# A minibinder against a Nocardia recombinase domain

The target is a Nocardia protein containing a resolvase/invertase-type recombinase catalytic domain, and the binder is a 78-residue miniprotein.

Target sequence: MTTQPAALGYVRHDISGAQQTWDETQIRSLAKRLGYELIENVVFGADTADRLGQLRDIVRRHDAEALITPTLEHLDGAAEPLVEVCDVITVRPENTYARWAFPQIQADG

Starting binder: SSRRRYRFYTEDKEDVAELLRGRAESVAAENGLDYPESEVYDEGDEDPFIFETDNVDVDEVVEQIRALGYDLEVEEIE

The two are predicted to dock like this:
Amino acid sequence: MTTQPAALGYVRHDISGAQQTWDETQIRSLAKRLGYELIENVVFGADTADRLGQLRDIVRRHDAEALITPTLEHLDGAAEPLVEVCDVITVRPENTYARWAFPQIQADG
Amino acid sequence: SSRRRYRFYTEDKEDVAELLRGRAESVAAENGLDYPESEVYDEGDEDPFIFETDNVDVDEVVEQIRALGYDLEVEEIE
């Protein structure tokens, strides 16, 4: 049984288009080099209902510590909705948006 | 022909080869092709491998592979 932290890959096929295989390959490579076990690549489209809600549910279900995606465009331009539940890592350029600490001192800010 | 060949030197041969194959597949898809017009192979040695391609921009993909954290040397061969 591996002790590696889990990660999810995430791709919008309507954004990747013909580059979807390249995007997924880069996600797999980055997960490996960062020491994650890549549980799956989640693929949504423009018409997928409640993409954020579904992603948050999948992250929680797998206890994933990170979500890896080609660019923030796949997350509609923002990492903030997901950093409550995991790190968000982009490939191009490589950036990590660290999971928020939810200390009790931020409880109503 | 337009086929070009490149010798790749890296300690991460399997990982880099998989990246090259993934890039080639996406370039083929972009061009409407069913199969990549690129190949990765060894010439029977443990050292460098060969990447042949009709349509992948090798300078660009090497930059992207290096950005992913890989160290490699590349030379075009006749």

The site centres on a target helix bearing T21, W22, T25, Q26, R28, S29, K32 and R33, with loop residues A18, Q19, V91 and R92 alongside. The binder meets it with two helices and a loop. All structures and effects on binding described here are computed predictions and may be mistaken.

Each variant mutates the best design so far, initially the starting binder, and is compared with it.

## L19H/E30D

The predicted effect of L19H/E30D is strongly negative. In the binder's first helix, L19 lies against target W22, T25 and S29, while E30 hydrogen-bonds to target Q19. The variant has no reliable pose. Histidine's polarity or aspartate's shorter reach could be responsible, and the starting design is retained.

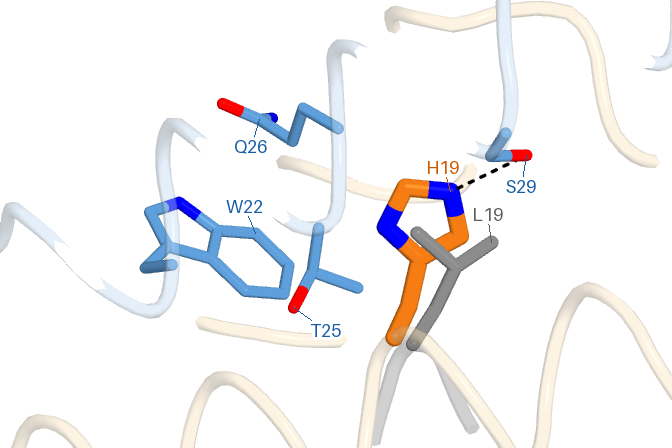
L19H beside target W22, T25, Q26 and S29, with the old side chain gray, the new one orange and target residues blue. Only one of the repeated predictions is pictured each time, with dashes for its possible hydrogen bonds; the text counts only contacts that most of the models share.

## E37N

E37N leaves predicted binding essentially unchanged. Neither glutamate nor asparagine at this binder loop position keeps a steady contact with the target, which probably explains why the charge is dispensable. Binder L19 picks up contact with target Q26, but the mutation is not kept.

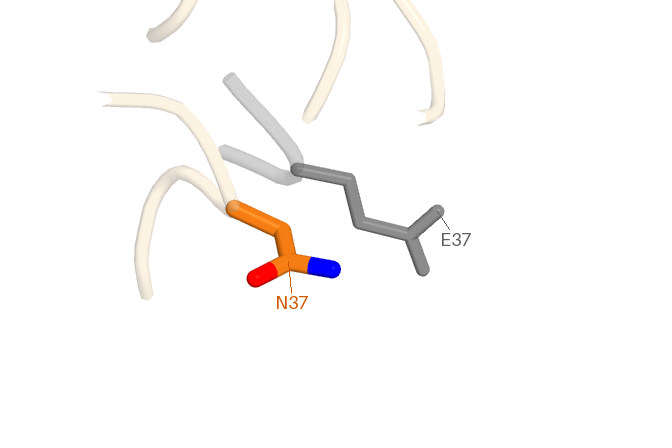
E37N, with no target residue near enough to be drawn.

## L19I/E30Q

L19I/E30Q is predicted to impair binding severely, and the variant cannot be placed with confidence. Isoleucine branches closer to the backbone than leucine and may fit poorly against target W22, T25 and S29. Glutamine removes the charge from the binder's partner for target Q19. Either conservative change could be at fault.

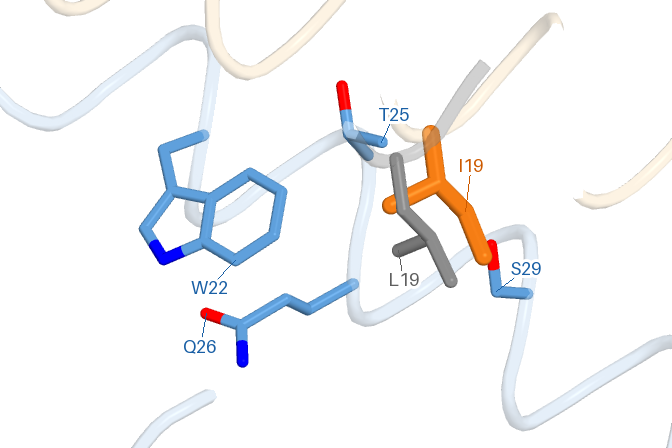
L19I with target W22, T25, Q26 and S29.

## S26Y/Y70E

For S26Y/Y70E, the predicted effect is strongly negative, with no dependable pose. Binder S26, in the first helix, hydrogen-bonds to the backbone of target A18, T21 and W22, an approach probably too close for a tyrosine ring. Y70E also puts a charge in place of the loop aromatic that hydrogen-bonds to target S29.

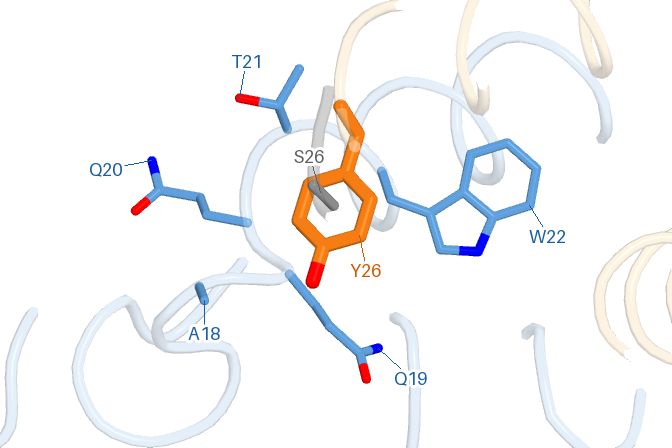
S26Y with target A18, Q19, Q20, T21 and W22.

## R23Y/A29T

R23Y/A29T is predicted to improve binding and becomes the best design so far. In the first helix, Y23 keeps arginine's contact with target W22 but gives up its hydrogen bond to target Q19. Binder T29 rests on target A18, as alanine did.

Elsewhere, binder E30 gains contact with target A18 and binder Q64 hydrogen-bonds to target W22, while binder S26 and V61 stop packing against that tryptophan. The gain may reflect this resettling, and neither mutation can be credited alone.

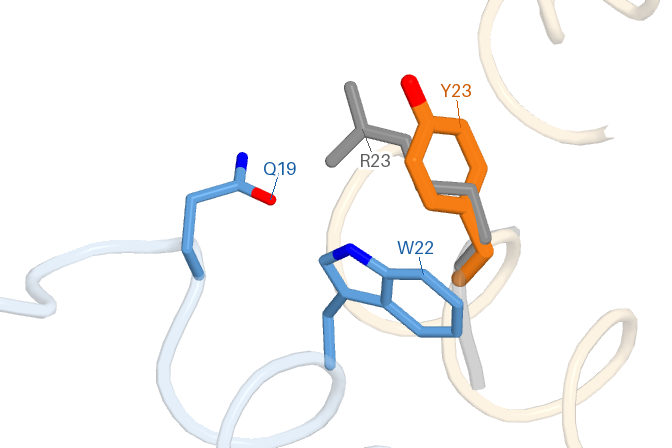
R23Y with target Q19 and W22.

## Y23R

Reverting with Y23R has a neutral predicted effect. Arginine recovers the hydrogen bond to target Q19 and still lies against target W22, as binder S26 and V61 do once more. With binder T29 present, a long side chain seems to serve as well as an aromatic one. Y23 stays.

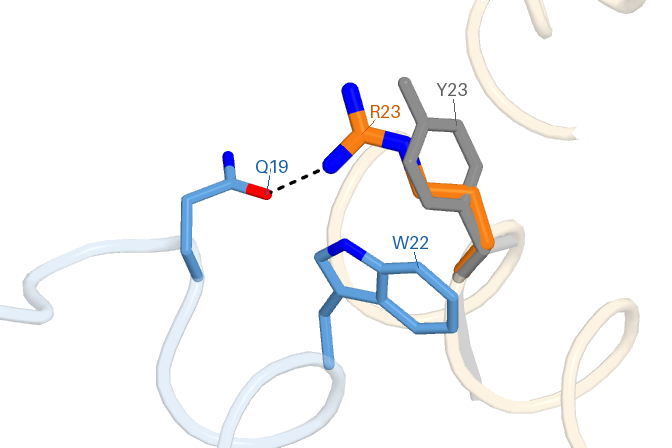
Y23R with target Q19 and W22.

## Y70F

The predicted effect of Y70F is positive, and the mutation is carried forward. Removing the hydroxyl eliminates a hydrogen bond to target S29, which the ring now only grazes. The contacts do not explain the gain, although a hydroxyl at an interface can cost more in lost hydration than its hydrogen bond repays.

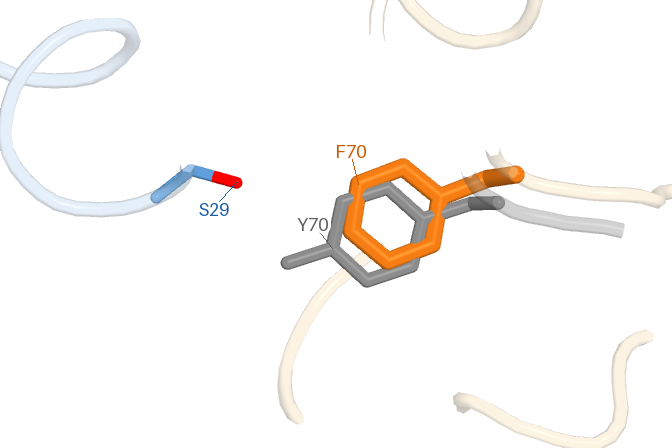
Y70F with target S29.

## L19H

On its own, L19H is predicted to impair binding sharply. Leucine's packing against target W22 and S29 gives way to an uncertain pose. Histidine alone is thus enough to disrupt the modelled complex, perhaps because a flat, polar ring cannot reproduce leucine's fit.

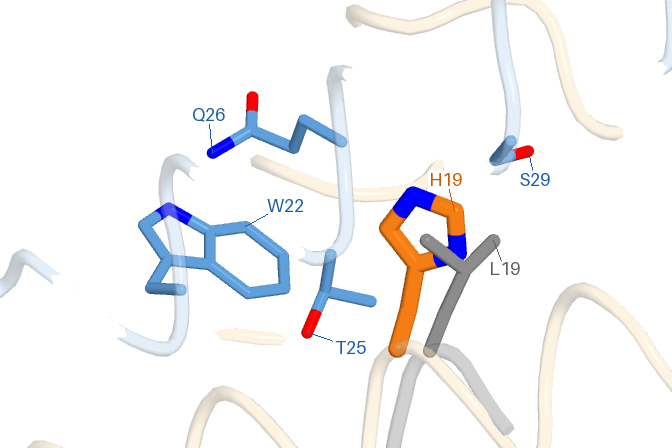
L19H with target W22, T25, Q26 and S29.

## Y23V

Y23V has a large negative predicted effect. Valine still touches target W22, so no missing partner explains the drop. Tyrosine and arginine can both cover more of a tryptophan ring, and the short, β-branched valine is also less favorable in a helix.

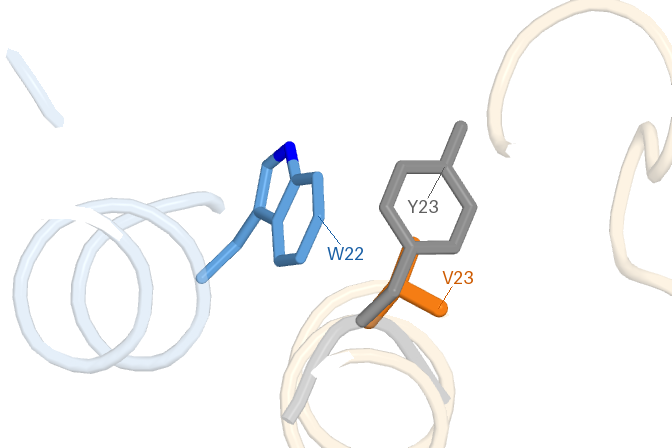
Y23V with target W22.

## T29A/E37N

Predicted binding holds steady with T29A/E37N, which is not adopted. Alanine contacts target A18 as threonine does, and binder position 37 still has no lasting partner. Together with Y23R, this suggests that either half of R23Y/A29T can be undone at little cost while the other remains.

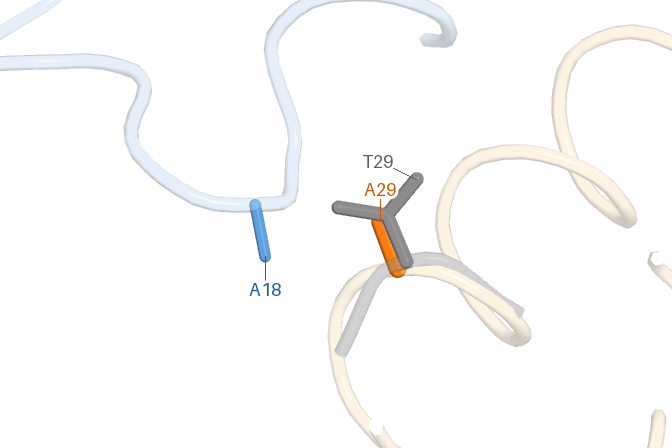
T29A with target A18.

## Q64M/L68E

Q64M/L68E, both in the binder's second helix, is predicted to impair binding. Methionine keeps glutamine's packing on target W22 but loses its hydrogen bond. E68 trades leucine's packing on target Q26 for hydrogen bonds to target Q26 and S29, retaining its main-chain bond to target R33. Binder S26 also loses its bond to the backbone of target T21. The new polar contacts apparently fail to offset the losses.

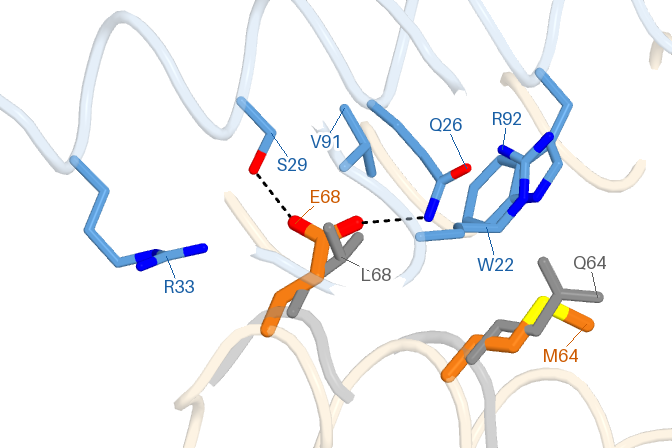
Q64M/L68E with target W22, Q26, S29, R33, V91 and R92.

## S26N/F70Y

The predicted effect of S26N/F70Y is strongly negative. Binder N26 preserves serine's bonds to the target backbone and adds a hydrogen bond to target Q19 and packing on target T21 and W22. Y70 regains its bond to target S29, but binder T29 loses touch with target A18.

Undoing Y70F probably accounts for part of the drop, and the larger asparagine may push the first helix out of place. Added contacts need not mean a better fit.

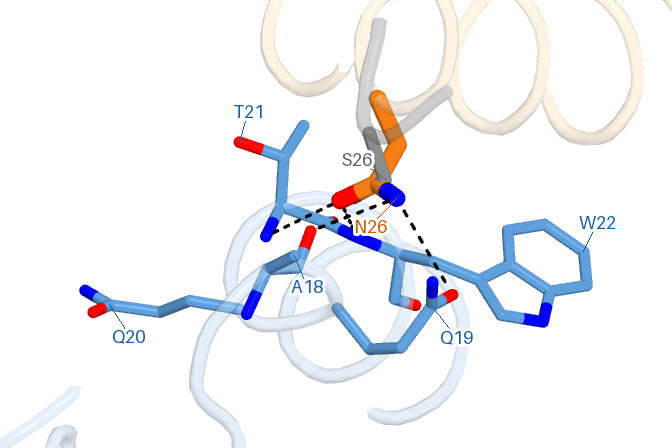
S26N with target A18, Q19, Q20, T21 and W22.

## E18M/L68I

E18M/L68I is predicted to weaken binding greatly. In the binder's first helix, E18 only brushes target T25, whereas methionine packs against target T25 and S29. I68 keeps the main-chain bond to target R33 but loses leucine's contact with target Q26. That loss could be responsible, as could removing an acid near the target's basic residues.

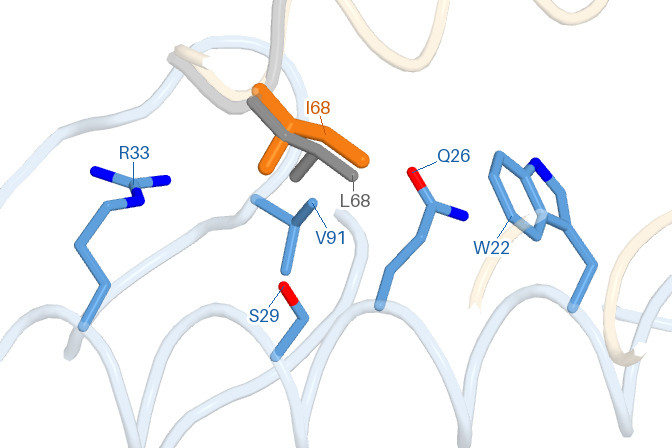
L68I with target W22, Q26, S29, R33 and V91.

## N55D/L68R

With N55D/L68R, the predicted effect is positive, and both mutations join the best design so far. R68 keeps leucine's contacts with target Q26 and R33, adds a hydrogen bond to Q26 and reaches target V91. Binder L19 gains contact with target Q26, while binder Q64 loses its hydrogen bond to target W22.

Arginine's long stem and polar tip offer a plausible explanation. Binder loop position 55 has no steady target contact before or after, but an indirect contribution from D55 cannot be excluded.

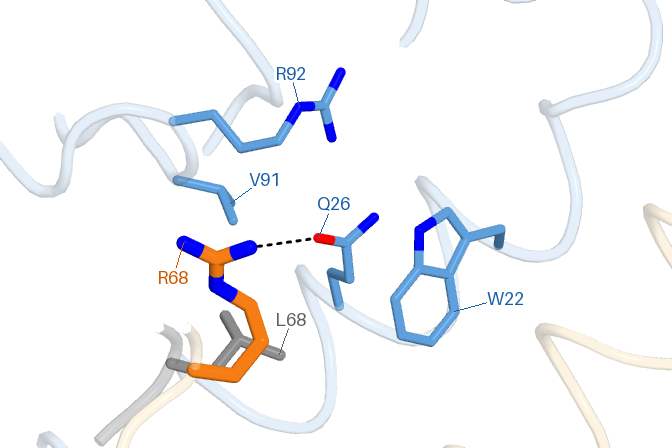
L68R with target W22, Q26, V91 and R92.

## R68K/F70K

R68K/F70K is predicted to impair binding heavily and yields no trustworthy pose. Lysine keeps the charge at binder position 68 but may not reproduce arginine's contacts with target Q26 and V91. F70K replaces a nonpolar ring with another positive charge, which could be unwelcome near a target helix carrying K32 and R33.

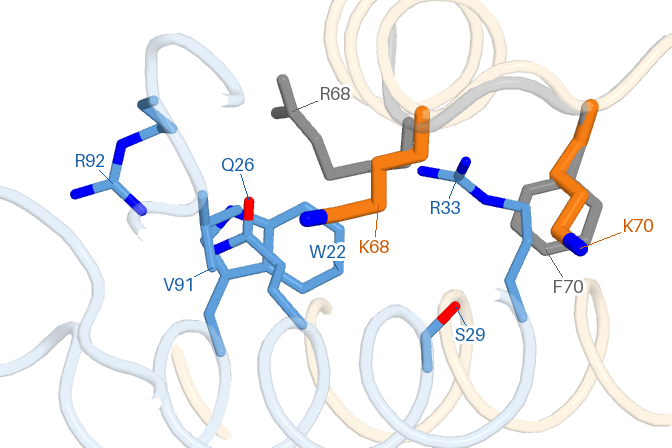
R68K/F70K laid onto the earlier design's pose, with target W22, Q26, S29, R33, V91 and R92.

## F70M

F70M has a strongly negative predicted effect. Methionine, like phenylalanine, scarcely meets target S29, but binder R68 loses its main-chain bond to target R33 and its contact with target V91. The rigid ring may therefore matter for holding the neighboring part of the binder in position, something a flexible nonpolar chain does less well.

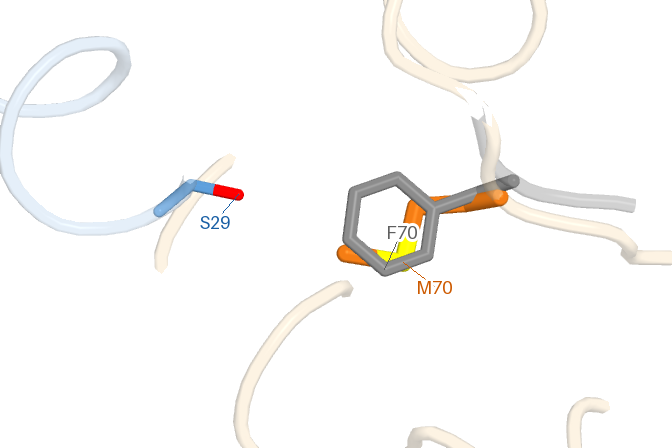
F70M with target S29.

## R68D

Despite reversing a charge, R68D makes little difference to predicted binding. Aspartate retains the hydrogen bond to target Q26 and the main-chain bond to target R33. Packing on target Q26 and V91 disappears, while binder Q64 regains its hydrogen bond to target W22, perhaps in compensation. Positive charge thus appears unnecessary here, though R68 is retained.

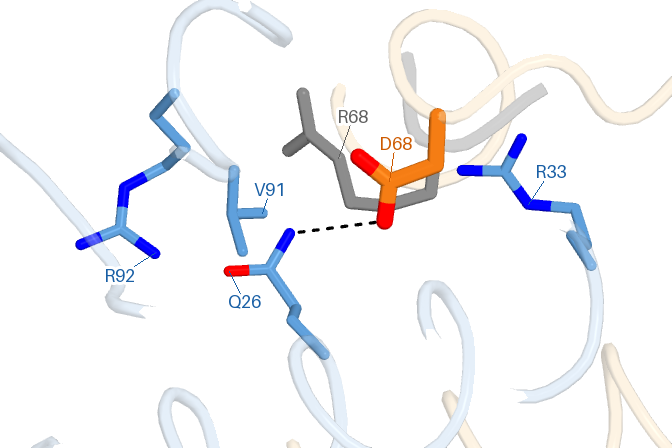
R68D with target Q26, R33, V91 and R92.

## L19F

The predicted effect of L19F is strongly negative, and the pose becomes uncertain. Binder L19 sits against target W22, Q26 and S29, where phenylalanine is probably too bulky. Since this replacement is also nonpolar, shape seems to matter as well as hydrophobicity.

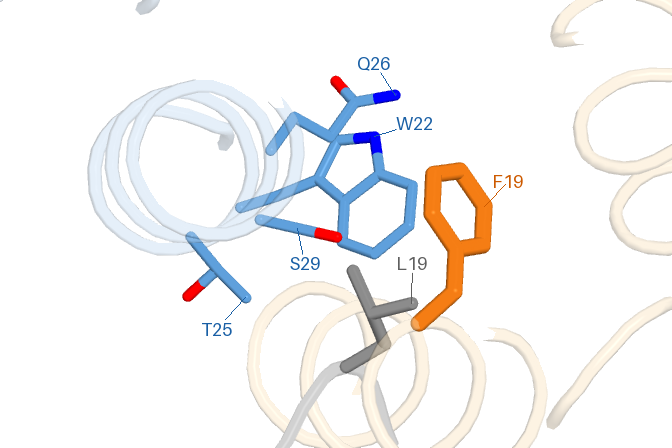
L19F with target W22, T25, Q26 and S29.

## L19M/G22R

L19M/G22R is predicted to impair binding severely, leaving no credible pose. Methionine replaces the branched leucine against target W22, Q26 and S29. One helical turn along, binder G22 skims target T21, W22 and T25, where an arginine may have no room. The two effects cannot be separated.

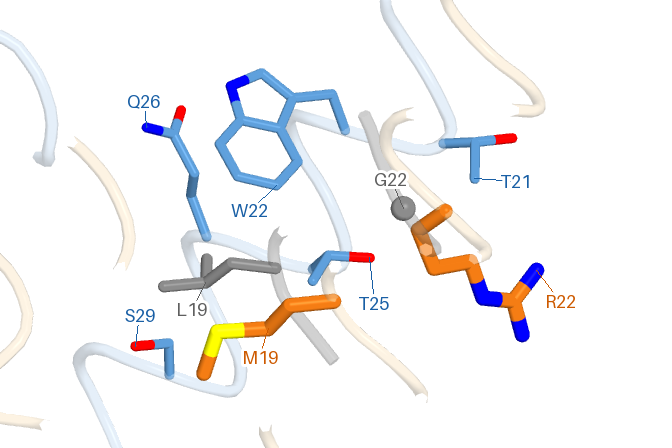
L19M/G22R with target T21, W22, T25, Q26 and S29.

## The final design

The best design overall carries R23Y/A29T/N55D/L68R/Y70F. It has a confidently modelled interface and is predicted to bind far better than the starting design.

Final binder: SSRRRYRFYTEDKEDVAELLRGYAESVATENGLDYPESEVYDEGDEDPFIFETDDVDVDEVVEQIRARGFDLEVEEIE

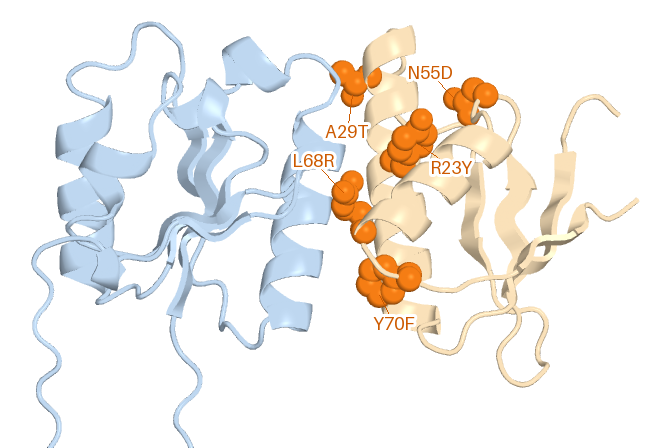
The whole final complex, with the target pale blue, the binder pale orange and side chains that differ from the start as orange spheres.

## What this target wants from a binder

The predictions favor a binder that surrounds target W22, here with L19, Y23 and Q64. Leucine is preferred at binder position 19, where histidine and phenylalanine each fare much worse. Position 23 takes tyrosine or arginine, but valine is to be avoided.

Along the rest of the binder's first helix, the models favor keeping a small S26 to hydrogen-bond with the backbone of target A18 and W22, and threonine or alanine at position 29 against target A18. Bulk at binder positions 22 and 26 looks risky, although it appears only in paired mutations. Binder E25 rests on target T21, and the acidic D15 and E18 form salt bridges with target K32 and R28, respectively; none of these is tested alone.

At binder position 68, the predictions favor arginine or aspartate, each hydrogen-bonding to target Q26 while the main chain engages target R33. Position 70 does best with phenylalanine, ahead of tyrosine and well ahead of methionine, despite hardly touching the target, and both variants that put a charge there lose a reliable pose.